Scientist: The surface this nanobody covers is a mostly helical patch on a HEAT repeat domain-containing protein from Bradyrhizobium, with nonpolar side chains lying beside arginines. Numbering runs sequentially along each chain, with no antibody scheme.

The target is: MGKLNDADERVRCSALHTLACDRCKEGACKPEEGEVLPKAIRLLARDPDAHVRAMAIEVVGQFVHTNALAAAAVSAAQQDDENSTVRKKAGWYVPGGPIYRRTKPRLGTIGAEQSR

The starting binder is: QVQLVESGGGSVQAGGSLRLSCAASGSSISNYLMGWYRQAPGKQRELVAAIYSDGLPLYADFVKGRFTISRDNAKNTVYLQMNSLKPEDTAVYYCKAEKEGYSPSSEDYPYWGQGTQVTVSS

A model of the two together, with the target as the first chain:
């Protein structure tokens, strides 16, 4: 988590990638929403490096179905980010986007280990 | 404890503007994530805008640059400037305060105001 504040964008990007890893969700390494999401949203909104912002989408996107702030942050990036790759990636996670649809909770399948 | 009181609602014609205020008391909001939500008849309550303690704003997609959230921690107050209002914006608007260091336990319940009515006629 401290590496999200590193001066080197490659360190910040690598830290975000680790936080997005699905393998960690099965054990104690699953990031807590309350600790991780606020920092990931700030990186998505304000990090000067487009690669860091694109990777922040991977973390924030895990919460788009359950957290209105996460959904708002991804939608803002889709509309307003100066980098076209970031805008396109954010578009995958907004309502109507392919990842959003693919990860949408089904009746009776909403659990901690899935798209939440 | 935080108590929230919204004001500034009312009736306005389409294209008009309103400014909502949310005055907090009981505790400082300086460490709180503050938000505005709305609920129209027959619909679910939905996020309109939120603002972190350091001033980072977030907006729902339907806002499209028409609304601006701001905070004044010295006055313990949050504002929502609503411009270019549309009939679809008609709803009760609620202020919400929640701790930024999120905890899913019941001990960190968010605080809600009573709401203020906004009515936009065409």
């Amino acid at each position: 988590m401290g590496k999200l504040n590193d001066a080197d964008e490659r360190v910040r990007c690598s830290a975000l990638h680790t936080l997005a890893c699905d393998r960690c969700k099965e054990g104690a390494c699953k990031p807590e929403e309350g600790e991780v999401l606020p920092k990931a949203i700030r990186l998505l909104a304000r990090d000067p490096d487009a690669h860091v912002r694109a990777m922040a989408i991977e973390v924030v996107g895990q919460f788009v179905h359950t957290n209105a702030l996460a959904a708002a942050a991804v939608s803002a990036a889709q509309q307003d980010d100066e980098n076209s790759t970031v805008r396109k990636k954010a578009g995958w996670y907004v309502p109507g986007g392919p990842i959003y649809r693919r990860t949408k909770p089904r009746l009776g399948t909403i659990g901690a280990e899935q798209s939440r | 404890q935080v108590q929230l009181v919204e004001s500034g609602g009312g009736s306005v014609q389409a294209g008009g503007s309103l400014r909502l205020s949310c005055a907090a008391s009981g505790s400082s909001i300086s460490n709180y994530l503050m938000g505005w939500y709305r609920q129209a008849p027959g619909k679910q309550r939905e996020l309109v805008a939120a603002i972190y303690s350091d001033g980072l704003p977030l907006y729902a997609d339907f806002v499209k640059g028409r609304f601006t959230i701001s905070r004044d921690n010295a006055k313990n107050t949050v504002y929502l400037q609503m411009n270019s209002l549309k009939p679809e914006d008609t709803a009760v608007y609620y202020c919400k305060a929640e701790k930024e260091g999120y905890s899913p336990s019941s001990e960190d319940y968010p605080y809600w105001g009573q709401g203020t009515q906004v009515t936009v006629s065409s």

How do they meet?

Colleague: The structures and binding effects here are all computed, so take them as plausible estimates rather than measurements. The binder's L33, L47 and L58 gather around target L69. Binder Y52 rests on target P38, and binder L56 lies against target R42, A45 and R46. Binder D54 forms a salt bridge with target R42, and binder D61 hydrogen-bonds to target S75 and Q79.

Scientist: Compare each mutant with the incumbent, the best design so far. What does D54Y/L56G/L58F in CDR2 do?

Colleague: Predicted affinity is lower, so the starting design stays. The mutations remove the charge paired with target R42, strip away the L56 side chain and put a larger ring where binder L58 meets target I41, L69 and A73. The mutant has no reliable pose, and the blame can't be divided.

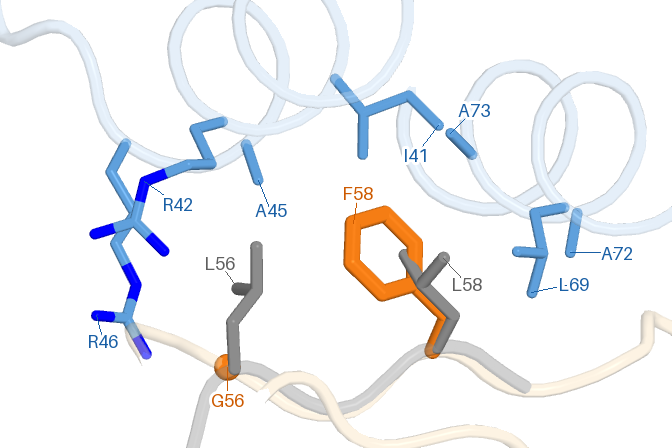
L58F and L56G are overlaid on the earlier pose near target I41, R42, R46 and L69, with old side chains gray, new ones orange and target residues blue. Throughout, dashed lines are the polar contacts of just the one model drawn; a bond that most other predictions lack is treated as absent in the text.

Scientist: And A50R, in the same loop?

Colleague: That is a predicted loss. The alanine only grazes target L69, and with arginine the binder can't be placed with confidence. A long, charged side chain probably fits poorly beside that leucine.

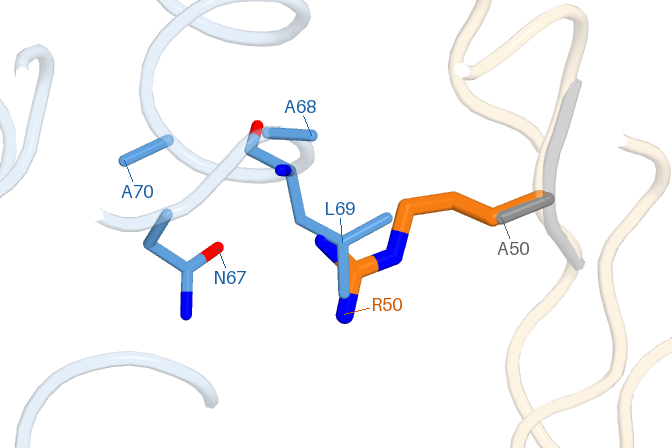
A50R is overlaid on the earlier pose beside target N67, A68, L69 and A70.

Scientist: What about L33R, in CDR1?

Colleague: It is expected to be a weaker binder. The original leucine sits against target L69, while the arginine's contacts are uncertain. I infer a cost for replacing nonpolar packing with a charge.

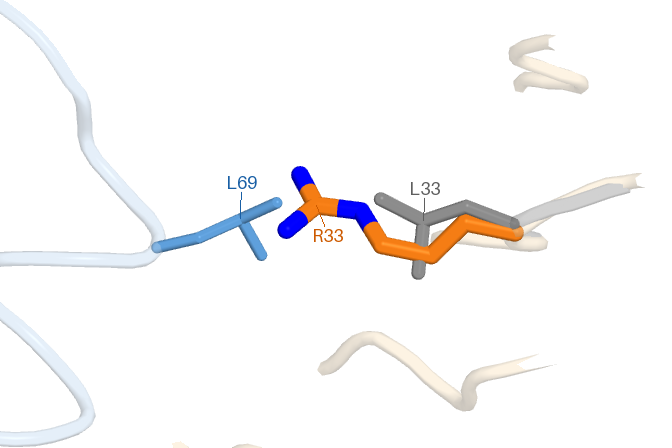
L33R is overlaid on the earlier pose next to target L69.

Scientist: And L33I?

Colleague: Predicted affinity is higher, and this mutant becomes the incumbent. Where leucine meets target L69, isoleucine meets target P38 in this model. It stays nonpolar but branches closer to the backbone, a shape that may suit the space better.

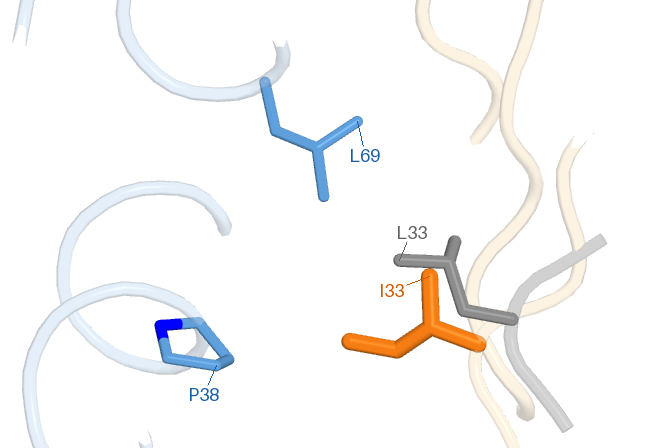
L33I is shown with target P38 and L69.

Scientist: With I33 in place, how does Y52S in CDR2 fare?

Colleague: It brings a large predicted loss. In the incumbent, the tyrosine covers target P38 and I41. Serine is small and polar, so it probably leaves that surface bare, though there is no dependable pose to inspect.

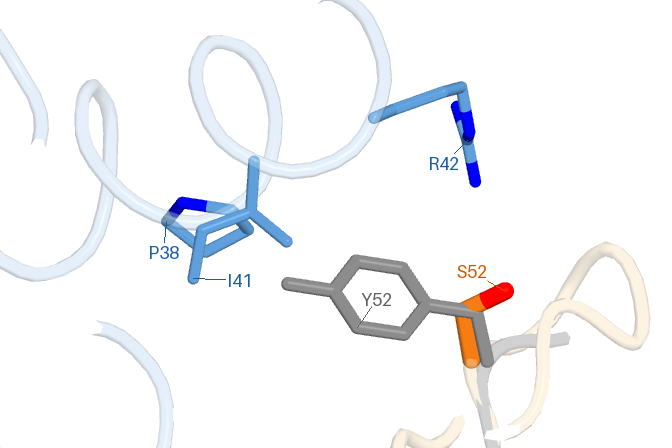
Y52S is overlaid on the earlier pose near target P38, I41 and R42.

Scientist: What happens with L58E?

Colleague: Predicted affinity is much lower. Binder L58 nestles among target I41, L69 and A73, none of which can compensate a charge. The mutant's placement is unresolved, but burying a carboxylate there would presumably be costly.

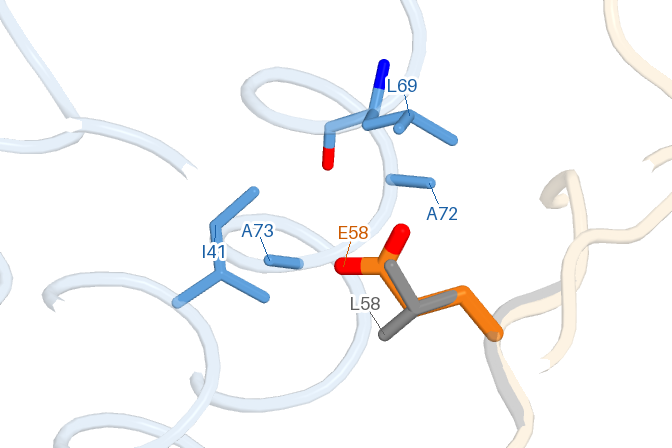
L58E is overlaid on the earlier pose among target I41, L69, A72 and A73.

Scientist: How about Y52E/L56T/S103D, spanning CDR2 and CDR3?

Colleague: This is expected to be a far weaker binder. It gives up the ring on target P38 and I41 and the leucine on target A45 and R46, while binder S103 only brushes target E32. No convincing complex emerges. Lost nonpolar packing and repulsion between acids could both contribute.

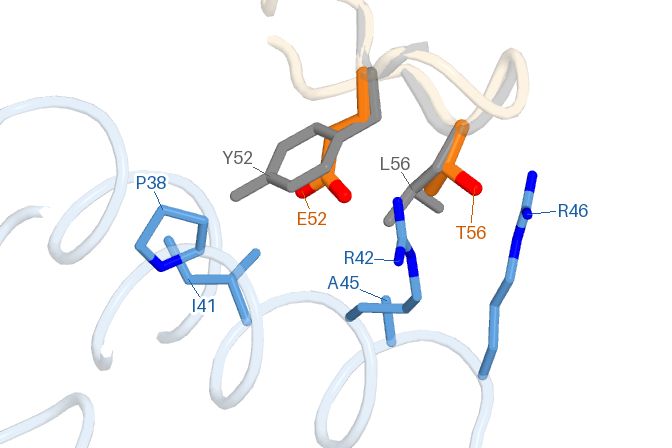
Y52E and L56T are overlaid on the earlier pose near target P38, I41, A45 and R46.

Scientist: What does E98W do in CDR3?

Colleague: The predicted loss is large. The glutamate makes only marginal contact with target L69, and the mutant has no trustworthy pose, so the contacts don't explain it. Tryptophan may be too bulky here, or may disturb the loop.

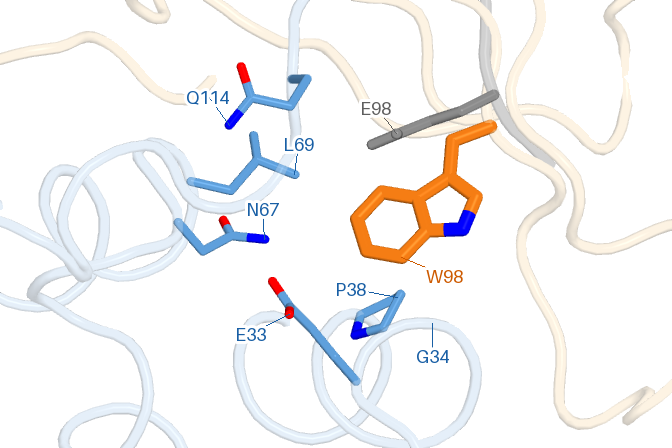
E98W is shown with target residues including G34, P38, N67 and L69.

Scientist: And Y52H/E98L/Y102H?

Colleague: Predicted affinity is far lower, leaving the L33I mutant as incumbent. Histidine puts a smaller, polar ring where binder Y52 covers target P38 and I41. Binder E98 only skims target L69, as binder Y102 does target G34 and E35. With simultaneous mutations and an uncertain pose, no single cause stands out.

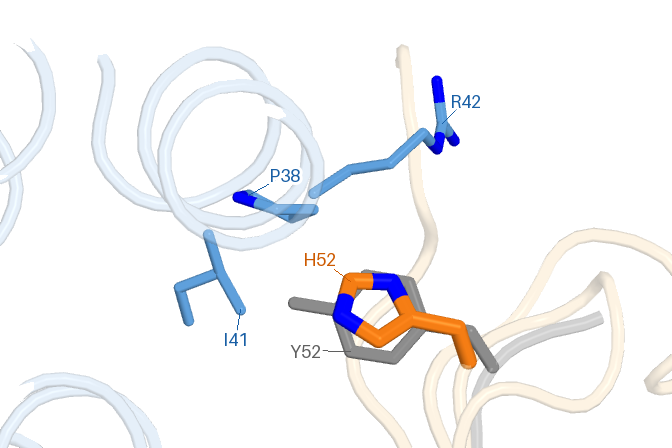
Y52H is shown with target P38, I41 and R42.

Scientist: What about Y52F?

Colleague: It gives a large predicted gain and joins I33 in the incumbent. Phenylalanine keeps the contacts with target P38 and I41 and also lies against target R42. Only the hydroxyl is removed, which suggests that this spot prefers a wholly nonpolar group. Even arginine offers such a group a surface, along its hydrocarbon stem.

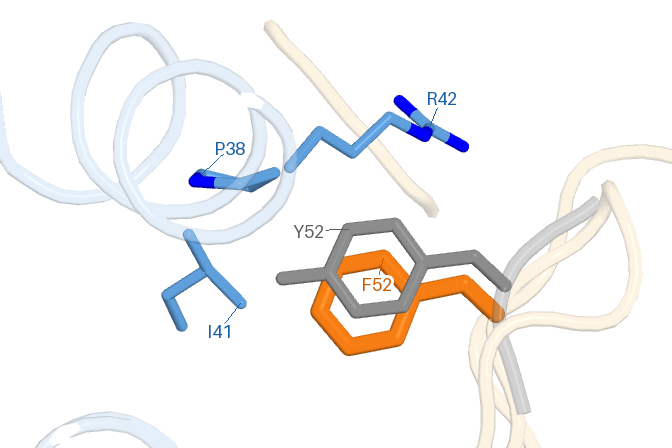
Y52F is shown with target P38, I41 and R42.

Scientist: From there, what does S105D in CDR3 do?

Colleague: Predicted affinity is about the same, so the incumbent stands. Neither serine nor aspartate keeps a consistent contact with the target, and the charge probably faces solvent.

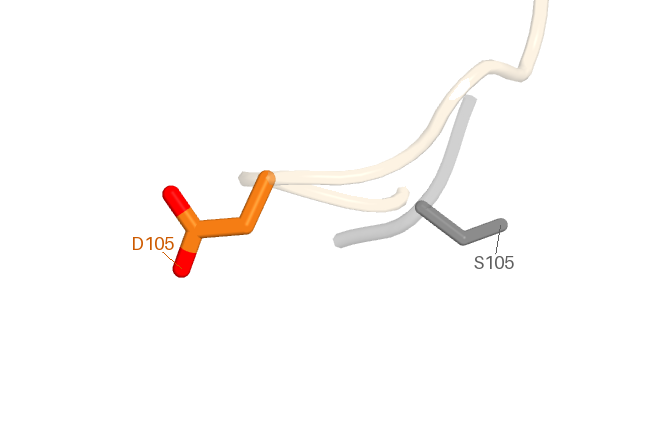
S105D is shown with the old binder overlaid on the new pose and no target residue close enough to draw.

Scientist: And its neighbor, S106D?

Colleague: There is no real predicted change, and it isn't adopted. This position also has no lasting partner on the target, before or after.

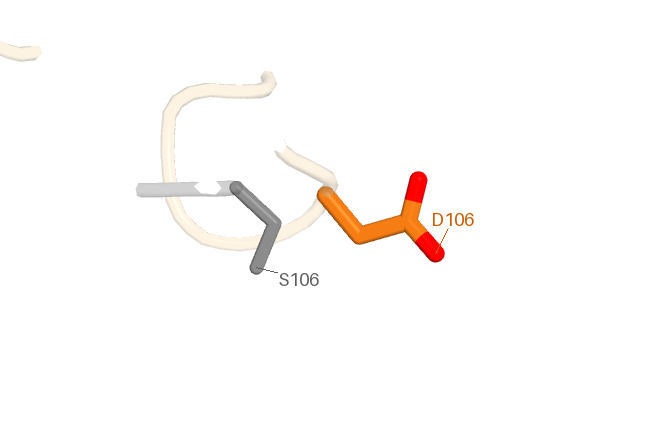
S106D is shown with no target residue close enough to draw.

Scientist: How does L58I compare?

Colleague: It is expected to bind about equally well, and L58 stays. Leucine touches target L69 and A73 in the incumbent, whereas isoleucine touches target A72. Set beside the glutamate result, this suggests that the patch accepts some change in shape if the side chain stays aliphatic.

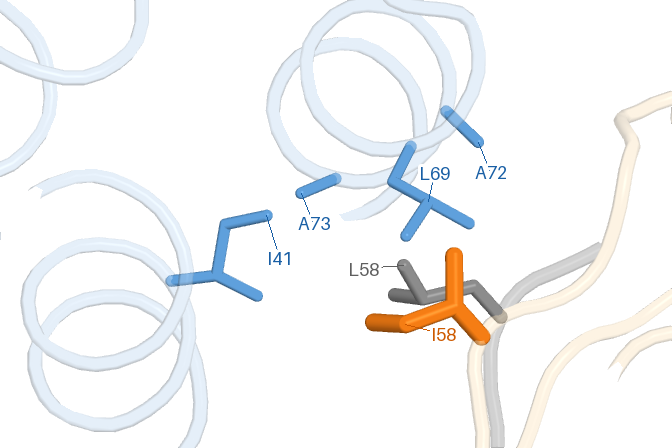
L58I is shown among target I41, L69, A72 and A73.

Scientist: What about S53G/D54V/L58P, all in CDR2?

Colleague: That is a large predicted loss. In the incumbent, binder S53 hydrogen-bonds to target R42, binder D54 forms salt bridges with target R42 and R46, and binder L58 rests on target L69 and A73. All those side chains change, and glycine and proline could also reshape the backbone. The mutant can't be placed reliably, and these effects can't be separated.

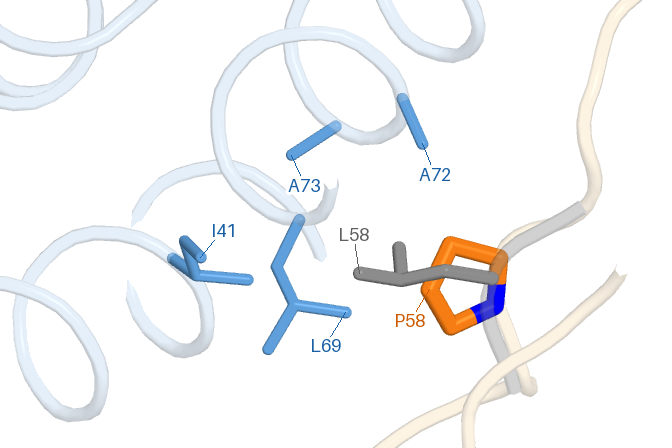
L58P is overlaid on the earlier pose among target I41, L69, A72 and A73.

Scientist: And F52L/S105D/S106D?

Colleague: It is expected to be a stronger binder, and all three mutations enter the incumbent. Binder L52 keeps target P38 and R42 but lets go of target I41, which binder L56 now reaches. The aspartates find no steady partner and each changes little alone. Repacking around L52 is therefore the likeliest explanation, although no mutant isolates F52L.

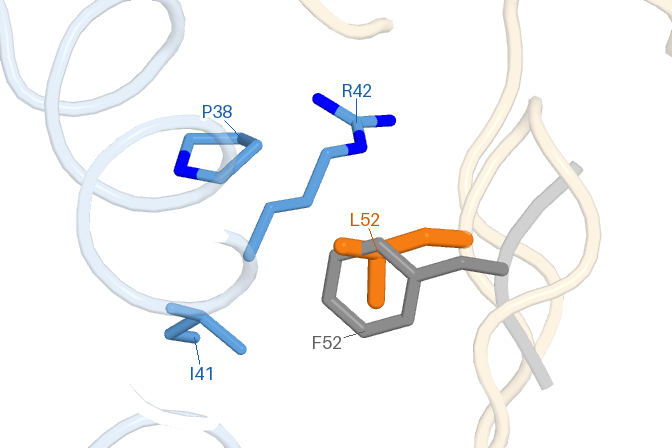
F52L is shown with target P38, I41 and R42.

Scientist: What does D54L do on that background?

Colleague: Predicted affinity is lower. The aspartate lies against target R42 and pairs with the charges of both R42 and R46, while leucine hardly reaches R42. Losing those salt bridges is the probable cost.

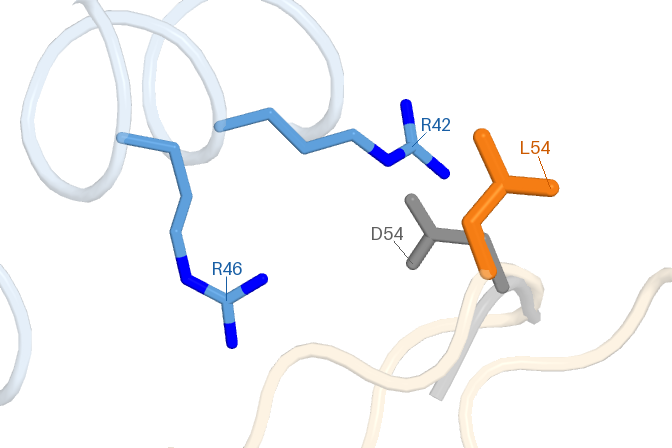
D54L is shown with target R42 and R46.

Scientist: How about P110N, in CDR3?

Colleague: Predicted affinity is essentially unchanged, so proline stays. Neither residue engages the target steadily. Binder Y102 settles against target G34 in the mutant, without evident benefit.

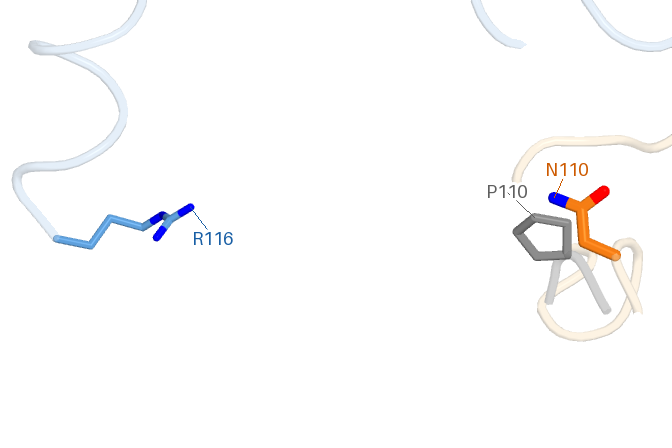
P110N is shown with target R116.

Scientist: And D54Y on its own?

Colleague: The mutant is expected to be a much weaker binder. Tyrosine lies against target R42 and R46 and hydrogen-bonds to the R42 backbone, but the salt bridges are gone. Binder L52 also loses target R42, and binder L56 loses target I41 and R42. The ring seems to disrupt its neighbors as well as removing the charge, which may explain why it costs more than leucine.

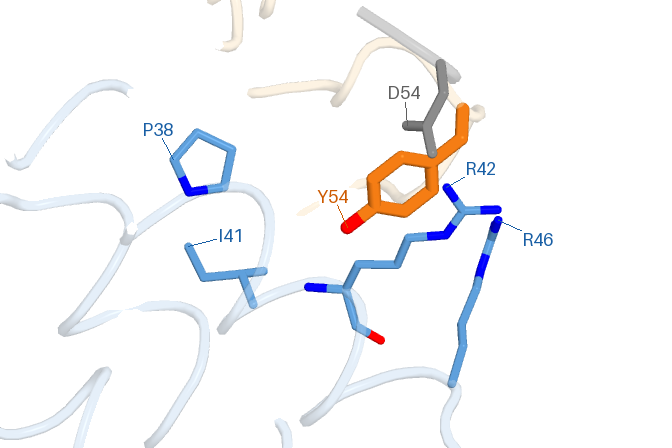
D54Y is shown with target P38, I41, R42 and R46.

Scientist: What about G55H, next along CDR2?

Colleague: There is neither a clear predicted gain nor a loss, and glycine stays. Both residues only graze target R46, so the added ring apparently finds little to do.

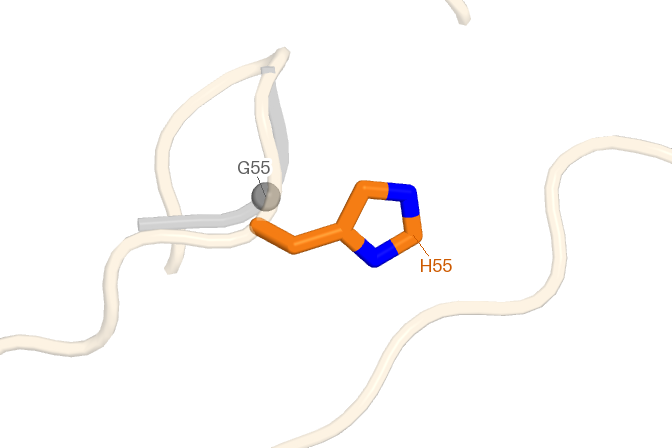
G55H is shown with no target residue close enough to draw.

Scientist: Which design comes out best overall?

Colleague: The one carrying L33I/Y52L/S105D/S106D. Its predicted affinity is much higher than the starting design's, and its interface is modelled with confidence.

Its sequence is: QVQLVESGGGSVQAGGSLRLSCAASGSSISNYIMGWYRQAPGKQRELVAAILSDGLPLYADFVKGRFTISRDNAKNTVYLQMNSLKPEDTAVYYCKAEKEGYSPDDEDYPYWGQGTQVTVSS

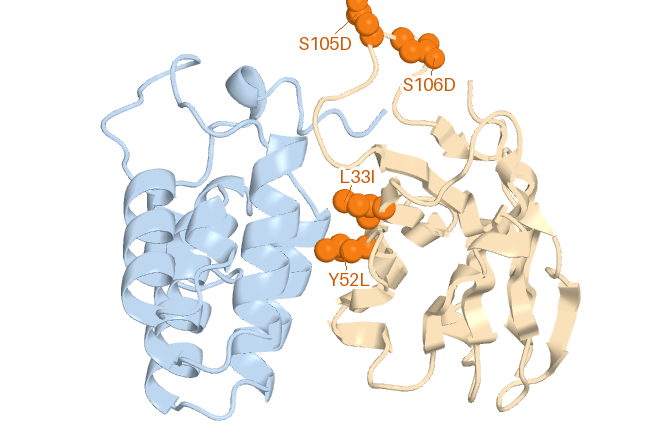
The whole final complex is shown with the target pale blue, the binder pale orange and side chains that differ from the start as orange spheres.

Scientist: So what does this target want from a binder?

Colleague: The predictions favor nonpolar side chains over target P38, I41 and L69, with an acid beside the target's arginines. On the binder, that means leucine or phenylalanine at 52, leucine or isoleucine at 58, and aspartate at 54 to pair with target R42 and R46. Isoleucine is favored at binder position 33, where it rests on target L69 in the final model. Binder L56 spans target I41, R42, A45 and R46, though it is never changed alone.

Other modelled contacts also lack a test of their own. Binder S53 hydrogen-bonds to target R42, binder E100 forms a salt bridge with that arginine, and binder G101 makes a backbone hydrogen bond with target G34. In the binder's framework, L47 covers target A68 and L69, and D61 hydrogen-bonds to target S75 and Q79.

The single mutations at binder positions 55, 105, 106 and 110 make little predicted difference. What the predictions disfavor in the binder is arginine at 33 or 50, a small polar residue at 52, an acid at 58, tryptophan at 98, and trading the charge at 54 for a larger, uncharged side chain.